Client: Which surface of the target does this minibinder cover?

Consultant: It covers a helix bearing aliphatic and aromatic side chains, along with neighboring strands and loops, on small ribosomal subunit protein uS8m from Saccharomycetales. Every structure and effect described here is computed, and none is measured.

Client: The target sequence is: MSLVKLANTCAHLQNCSKVRVALTSIPYTKLQLQFAYNLYQQGFLSSLQKGSTMGPDKDFVEVTPDNISTRRLWVGLKYRDNKPVLSSCKLISKPNSRIHLPMEDMKKLCSGVTIRNIKPLQPGELILVRAHNNIMDINEAISKKLDGEVLCRVK

The starting binder, 82 residues long, is: DPFFIDYINQYKEYAKQLADNADEAEKKGDKQEFYLILDILKFEYEDDEELAENYDFEDLEELVDYIESLIEKMMKRIKKSQ

Co-folded model of the target and the binder:
Amino acid sequence: MSLVKLANTCAHLQNCSKVRVALTSIPYTKLQLQFAYNLYQQGFLSSLQKGSTMGPDKDFVEVTPDNISTRRLWVGLKYRDNKPVLSSCKLISKPNSRIHLPMEDMKKLCSGVTIRNIKPLQPGELILVRAHNNIMDINEAISKKLDGEVLCRVK
Amino acid sequence: DPFFIDYINQYKEYAKQLADNADEAEKKGDKQEFYLILDILKFEYEDDEELAENYDFEDLEELVDYIESLIEKMMKRIKKSQ
């Protein structure tokens, strides 16, 4: 997985939230889709839609090898009480400094302990990890007894 | 190989969880979530099919067939609703 593209997406979403953009797009790749789907499931996004460079699809469009290069993932950003629901999106693992933790250390992060200079999980915060090429919430990884790469934190 | 058995079991569970999420999305009328889950499964199918071409494990081929069956069921549901 290329962390450069995920870093760009995190910075993009954070910047869009600061200027109160309602709808924006990100690359249409497996890991970007898994990332955005996790944000959607956790309530950070108002919408998540397939689309093209021109905008969200109006009808179902099957993604094929012929059209994958023009596909974008369109994300709607949420605002509550004039504040962005997604206020911060930052990588923990970086392209030149990957951070893999055993399940036991991830438990410590969730219980209030700092591990490898990673601040513990905060209320309302999401920490996403990668285990076996799947992106999931840190609590889900712990429940499945998985070690993983600590990708990013979102609040 | 214990690593591949754990890999296959975790991906089977992941695919089943995605299928359950798709069922819930359909019940809620969330067509966009349903379509996105379908594409997540298609990406997983492509990755696991490529892995199966490079490794001769019957359990890995079973995983690929399982994911394909989920995709086929979801595609039929989309075409039925169009």

What happens with Tyr11 to Leu in the binder's first helix and Leu36 to Arg in its second?

Consultant: Predicted affinity is far lower, and the mutant has no reliable placement. Tyr11 originally lies against target His132 and Asn134, hydrogen bonding to the histidine's backbone, while Leu36 sits among target Leu33, Leu48 and Lys50. Arginine probably suits that greasy site beside a lysine poorly, but either substitution could be responsible.

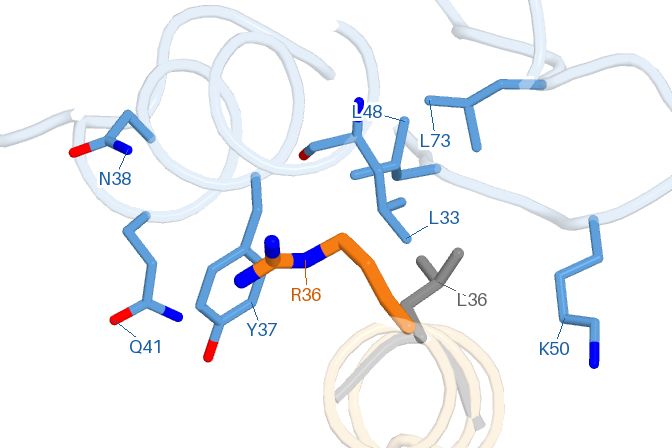
Leu36 to Arg is overlaid on the earlier pose near target Leu33, Leu48 and Lys50, with the old side chain gray, the new one orange and target residues blue. Dashes in these pictures mark polar contacts in a single prediction; the text counts only contacts that most of the models share.

Client: What about Leu36 to Val, with Asp56 to Gly in a binder loop?

Consultant: This pair is predicted to stabilize the complex, and the mutant becomes the current lead. Valine keeps the contact with target Leu48 but no longer reaches Leu33 or Lys50, so a compact hydrophobic residue seems sufficient. Position 56 has no lasting target contact in either form. The contacts do not explain the gain or show which substitution provides it.

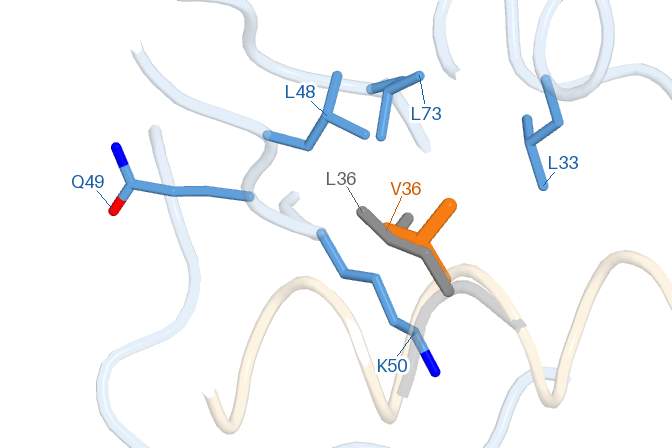
Leu36 to Val is shown with target Leu33, Leu48 and Lys50.

Client: How do Gln10 to Ser and Tyr11 to Asn fare in the first helix?

Consultant: They are predicted to destabilize the complex greatly. Gln10 rests against target His132 and Leu146, whereas serine reaches only His132. Asn11 lacks the tyrosine's bond to the His132 backbone and only grazes target Asn134. Shortening both neighbors together may leave this patch too thinly covered, though neither can be blamed alone.

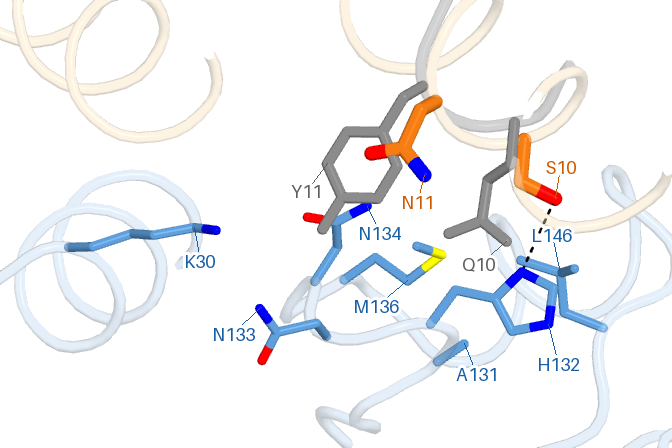
Gln10 to Ser and Tyr11 to Asn appear near target His132, Asn134 and Leu146.

Client: And Glu33 to Ile, in the second helix?

Consultant: Predicted affinity is higher, so Ile33 joins Val36 and Gly56 in the current lead. The glutamate hydrogen bonds to target Tyr37 and lies against both that ring and Tyr40. Isoleucine gives up Tyr37, keeps Tyr40 and adds target Leu48. A branched nonpolar side chain probably matches this surface better than a charge that is costly to shield from water.

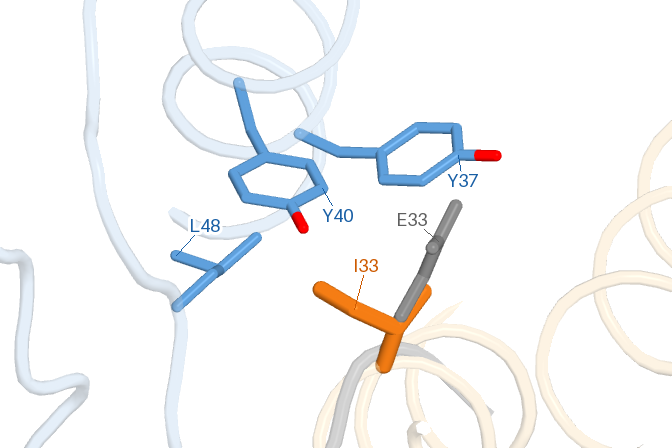
Glu33 to Ile is drawn with target Tyr37, Tyr40 and Leu48.

Client: What comes of Tyr7 to Asp and Asn21 to Leu, both in the first helix?

Consultant: The mutant has lower predicted affinity. Position 7 only brushes target His132 either way. Leu21 touches target Tyr37 but cannot form the asparagine's hydrogen bond to it. Binder Tyr11 also loses its hold on target His132 and Asn134. These losses seem to outweigh a new bond from binder Gln32 to the backbone of target Lys50.

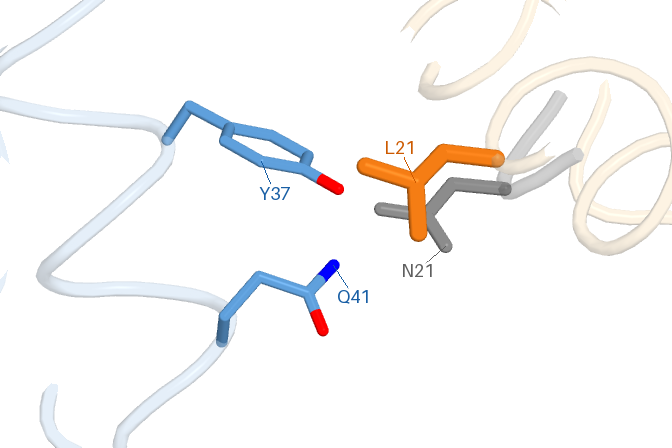
Asn21 to Leu is shown beside target Tyr37 and Gln41.

Client: What does Val36 to Trp do?

Consultant: It is predicted to destabilize the complex severely, leaving no dependable binding arrangement. Valine fits against target Leu48, and the much larger indole probably cannot fit without pushing the second helix away. Since leucine and valine are both accommodated, the site appears to favor modest hydrophobic residues.

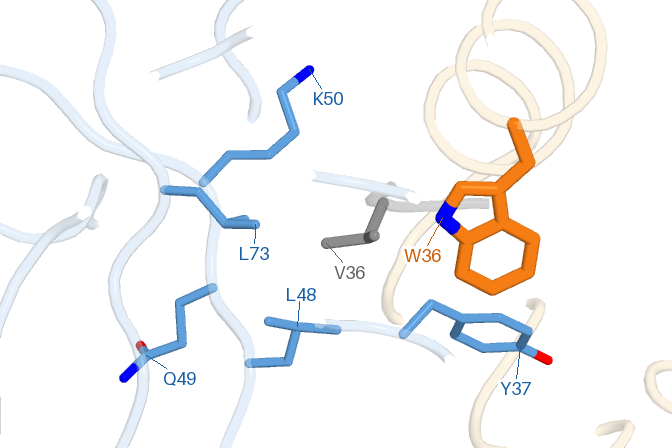
Val36 to Trp is overlaid on the earlier pose near target Leu48, Gln49 and Lys50.

Client: How about Tyr7 to Asn, with Met75 to His in the third helix?

Consultant: Predicted affinity falls. Asn7 sits more firmly against target His132, and His75 trades the methionine's contact with target Phe60 for a hydrogen bond to target Glu62. Binder Glu44 and Glu50 gain contacts with target Gln34 and Asn133, respectively, while binder Tyr11 loses His132. The new polar contacts may not repay the lost packing.

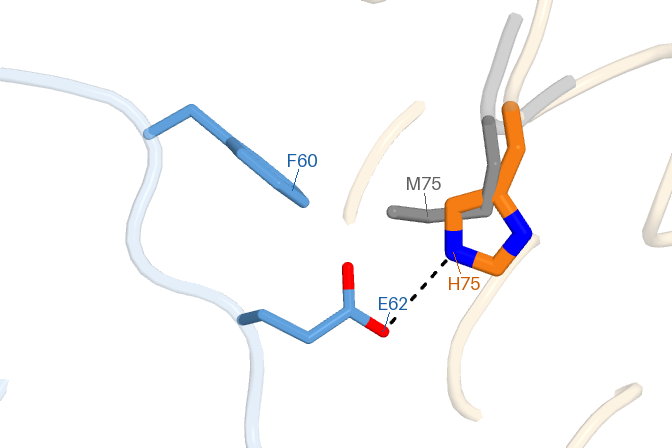
Met75 to His appears with target Phe60 and Glu62.

Client: And Ile78 to Gly, in that same helix?

Consultant: Predicted affinity is much lower. Isoleucine leans on target Phe60, and glycine has no side chain to take its place. Binder Leu38 loses Phe60 too, and binder Tyr11 releases target His132. Glycine may loosen the helix as well as removing nonpolar surface, which could account for the wider disturbance.

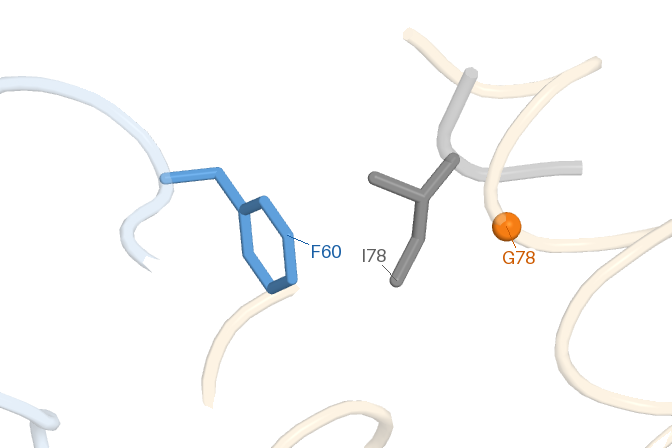
Ile78 to Gly is shown beside target Phe60.

Client: What about Ile37 to Met in the second helix?

Consultant: Predicted affinity is essentially unchanged, and the current lead keeps isoleucine. Either side chain lies against target Tyr37. Elsewhere, binder Ile40 gains target Gln34 and binder Gln32 bonds to the target Lys50 backbone, while some packing against target Leu48, Lys50 and Asn134 disappears. The shifts may roughly cancel.

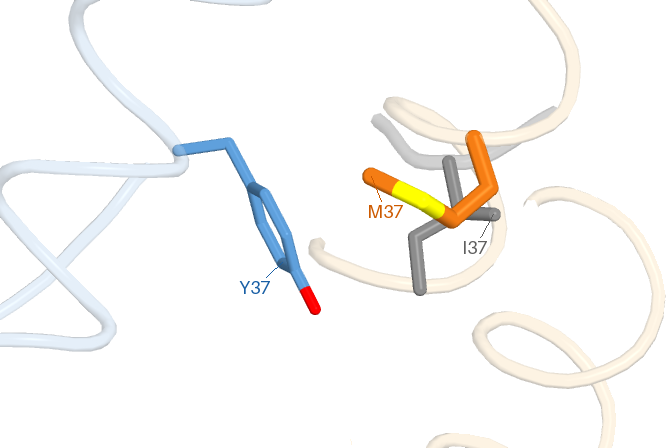
Ile37 to Met is drawn with target Tyr37.

Client: What is the effect of Gln32 to Ala, near the start of that helix?

Consultant: A large destabilization of the complex is predicted, with no trustworthy placement of the binder. Glutamine lies along target Gln49, and alanine is probably too short to do so. That contact may help seat this end of the helix, although it hardly explains so large an effect.

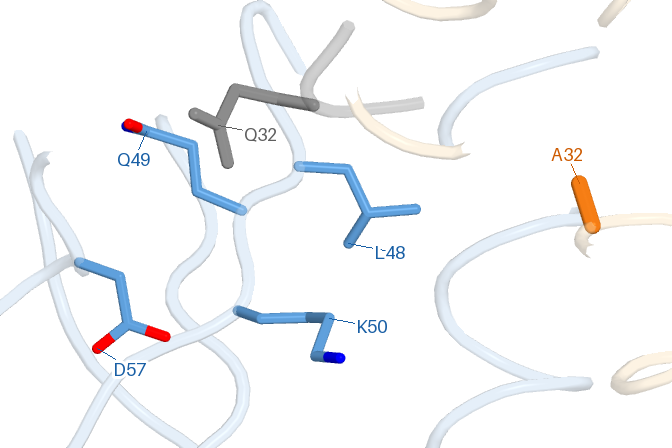
Gln32 to Ala is overlaid on the earlier pose near target Gln49 and Lys50.

Client: How do Pro2 to Lys and Tyr11 to Asn turn out in the first helix?

Consultant: They are predicted to stabilize the complex, and both enter the current lead. Position 2 makes no persistent target contact before or after. Tyr11 packs and hydrogen bonds along target His132, Asn133 and Asn134, whereas asparagine simply bonds to Asn134, so the contacts do not explain the gain. Asn11 also appears in the much poorer mutant carrying Ser10, which suggests that the surrounding binder residues matter. Neither substitution earns the credit alone.

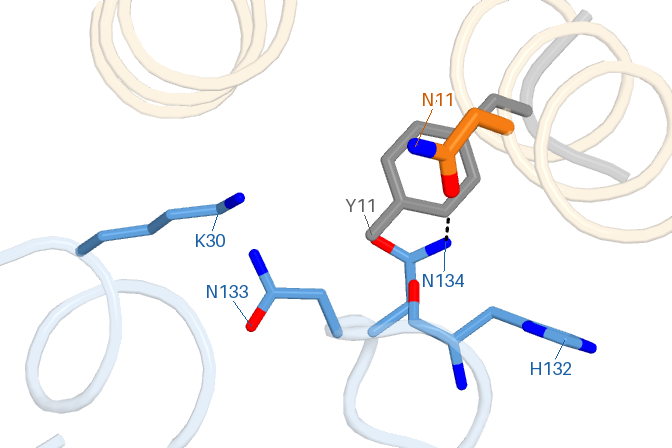
Tyr11 to Asn is shown with target His132, Asn133 and Asn134.

Client: What about Tyr35 to Ile with Asp39 to Val, in the second helix?

Consultant: Predicted affinity drops sharply, and no convincing bound structure emerges. Tyr35 lies against target Lys50 and Phe60, while Asp39 forms a salt bridge with Lys50 and a hydrogen bond with target Tyr28. Valine can make neither polar interaction, and isoleucine lacks the broad ring. Either loss could matter.

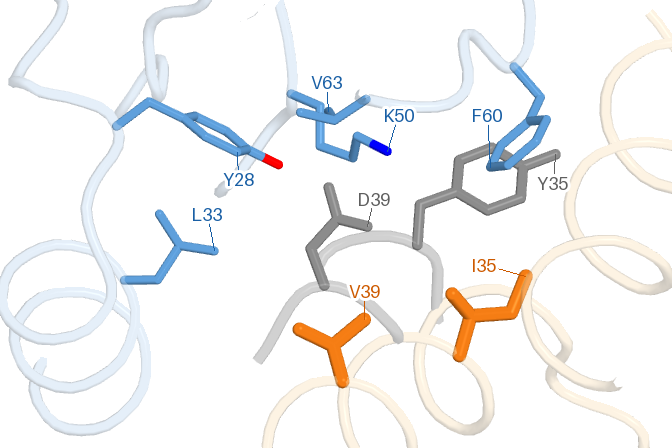
Tyr35 to Ile and Asp39 to Val are overlaid on the earlier pose near target Tyr28, Lys50 and Phe60.

Client: And Tyr7 to Phe, together with Asp65 to Glu in the third helix?

Consultant: The predicted stability of the complex is about the same, so neither is carried forward. Phenylalanine meets target His132 as tyrosine does, and position 65 has no regular target partner in either form. Binder Tyr35 loses contact with target Lys50, with no evident net cost.

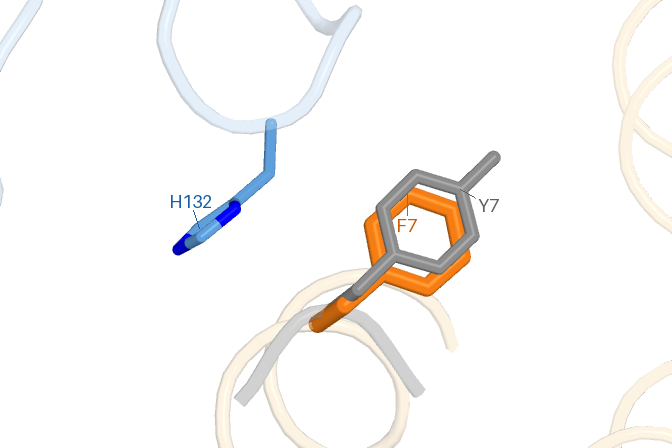
Tyr7 to Phe is drawn beside target His132.

Client: What follows from Asp47 to Ser in the second helix and Ile78 to Tyr in the third?

Consultant: The pair is predicted to destabilize the complex. Asp47 has a salt bridge to target Lys30 and a hydrogen bond to target Asn133; serine offers only a hydrogen bond to Lys30. Tyr78 just skims target Phe60, where isoleucine packs, and binder Leu38 and Met75 lose that ring too. Binder Gln32 gains a bond to the target Lys50 backbone, but the lost charge pairing and packing plausibly outweigh it.

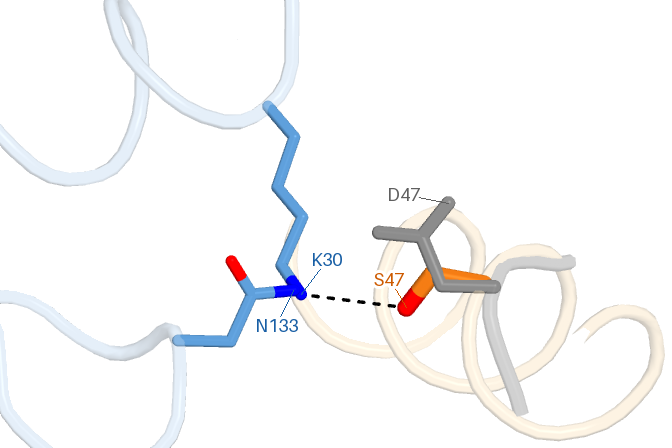
Asp47 to Ser appears with target Lys30 and Asn133.

Client: What does Tyr7 to Phe do by itself?

Consultant: Alone, it gives lower predicted affinity, so tyrosine stays. Both rings rest against target His132, and the only chemical difference is a hydroxyl group. The contacts explain neither the decline nor its absence when Glu65 is also present in the binder.

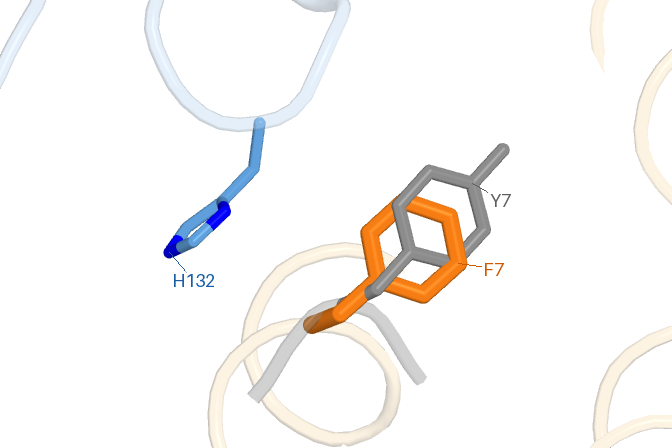
Tyr7 to Phe is shown with target His132.

Client: How about Glu13 to Tyr in the first helix, with Ile37 to Gly?

Consultant: This mutant's predicted affinity is far lower, and its position on the target is uncertain. Glu13 only grazes target Lys144, while Ile37 covers target Tyr37. Glycine removes the nonpolar contact that methionine preserves and may weaken the second helix, though the bulky new tyrosine could also contribute.

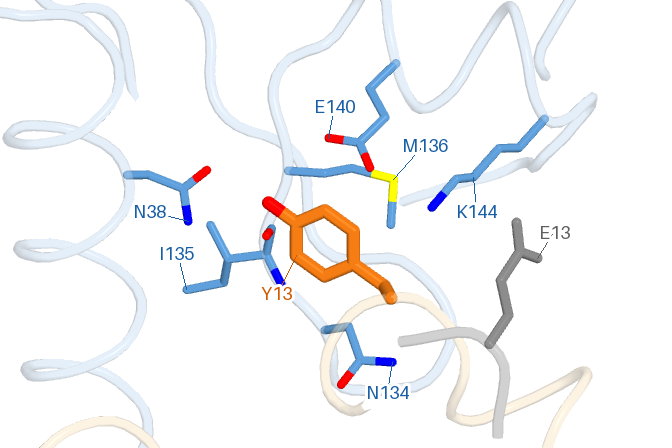
Glu13 to Tyr is overlaid on the earlier pose near target Glu140 and Lys144.

Client: And Phe43 to Gly, in the second helix?

Consultant: It is predicted to destabilize the complex greatly, with no credible docking. The phenyl ring nestles among target Tyr28, Thr29, Lys30 and Leu33. Glycine would leave that space empty and make the helix more flexible, so Phe43 probably serves as an anchor.

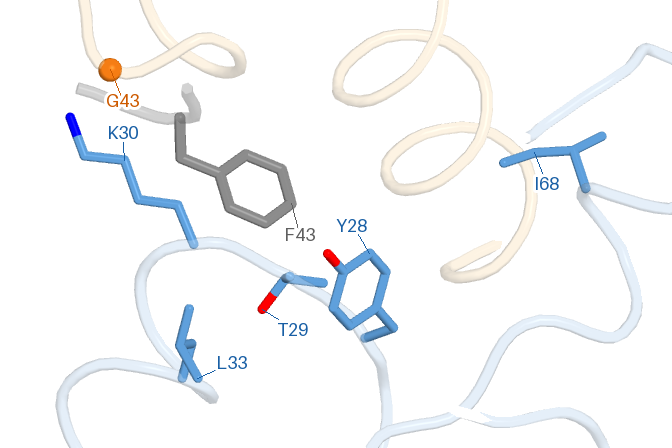
Phe43 to Gly is drawn with target Tyr28, Thr29, Lys30 and Leu33.

Client: What happens with Gln32 to Arg and Ile40 to Phe, along the same helix?

Consultant: Much lower affinity is predicted. Arg32 still meets target Gln49, while Phe40 keeps target Leu33 but exchanges Tyr37 for Gln34. Binder Ile33 and Val36 gain contacts, but binder Tyr14 loses its hydrogen bond to target Gln34, Tyr35 leaves target Lys50, and Lys42 loses its salt bridge to target Glu62. The larger side chains may shift the binder, though their effects cannot be separated.

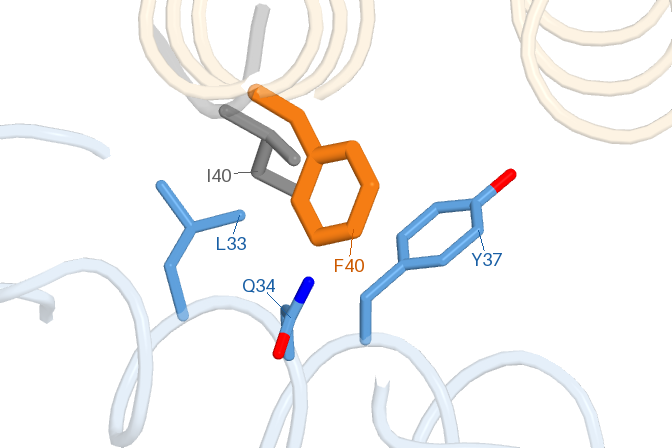
Ile40 to Phe appears with target Leu33, Gln34 and Tyr37.

Client: Which design comes out best overall?

Consultant: It is the current lead, carrying Pro2 to Lys, Tyr11 to Asn, Glu33 to Ile, Leu36 to Val and Asp56 to Gly. Its predicted affinity is far higher than the starting binder's, and its interface is modelled with confidence. Its sequence is: DKFFIDYINQNKEYAKQLADNADEAEKKGDKQIFYVILDILKFEYEDDEELAENYGFEDLEELVDYIESLIEKMMKRIKKSQ

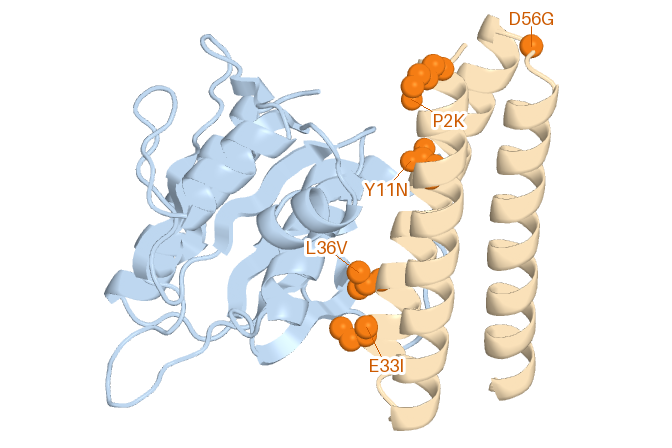
The whole final complex shows the target in pale blue and the binder in pale orange, with side chains that differ from the start as orange spheres.

Client: So what does this target want from a binder?

Consultant: The predictions favor a second helix with a closely fitted nonpolar face. That means binder Ile33 against target Tyr40 and Leu48, a compact Val36 on Leu48, isoleucine or methionine at binder position 37 on target Tyr37, and Ile40 and an aromatic Phe43 around target Leu33. Ile33 is the only gain traced to a single substitution. Binder Tyr35, Leu38, Met75 and Ile78 provide hydrophobic cover for target Phe60.

Around that core, the favored design pairs charges: binder Asp39 with target Lys50, Lys42 with target Glu62, and Glu44 and Asp47 with target Lys30. It keeps Gln32 beside target Gln49 and uses polar first-helix residues, with Tyr7 and Gln10 on target His132, and Asn11, Tyr14 and Asn21 hydrogen bonding to target Asn134, Gln34 and Tyr37, respectively.

The predictions disfavor glycine at binder positions 43 and 78, alanine at 32 and tryptophan at 36. Less certainly, because the substitutions come in pairs, they also argue against arginine at 36, glycine at 37, extra bulk at 40 and removing the acids at 39 and 47.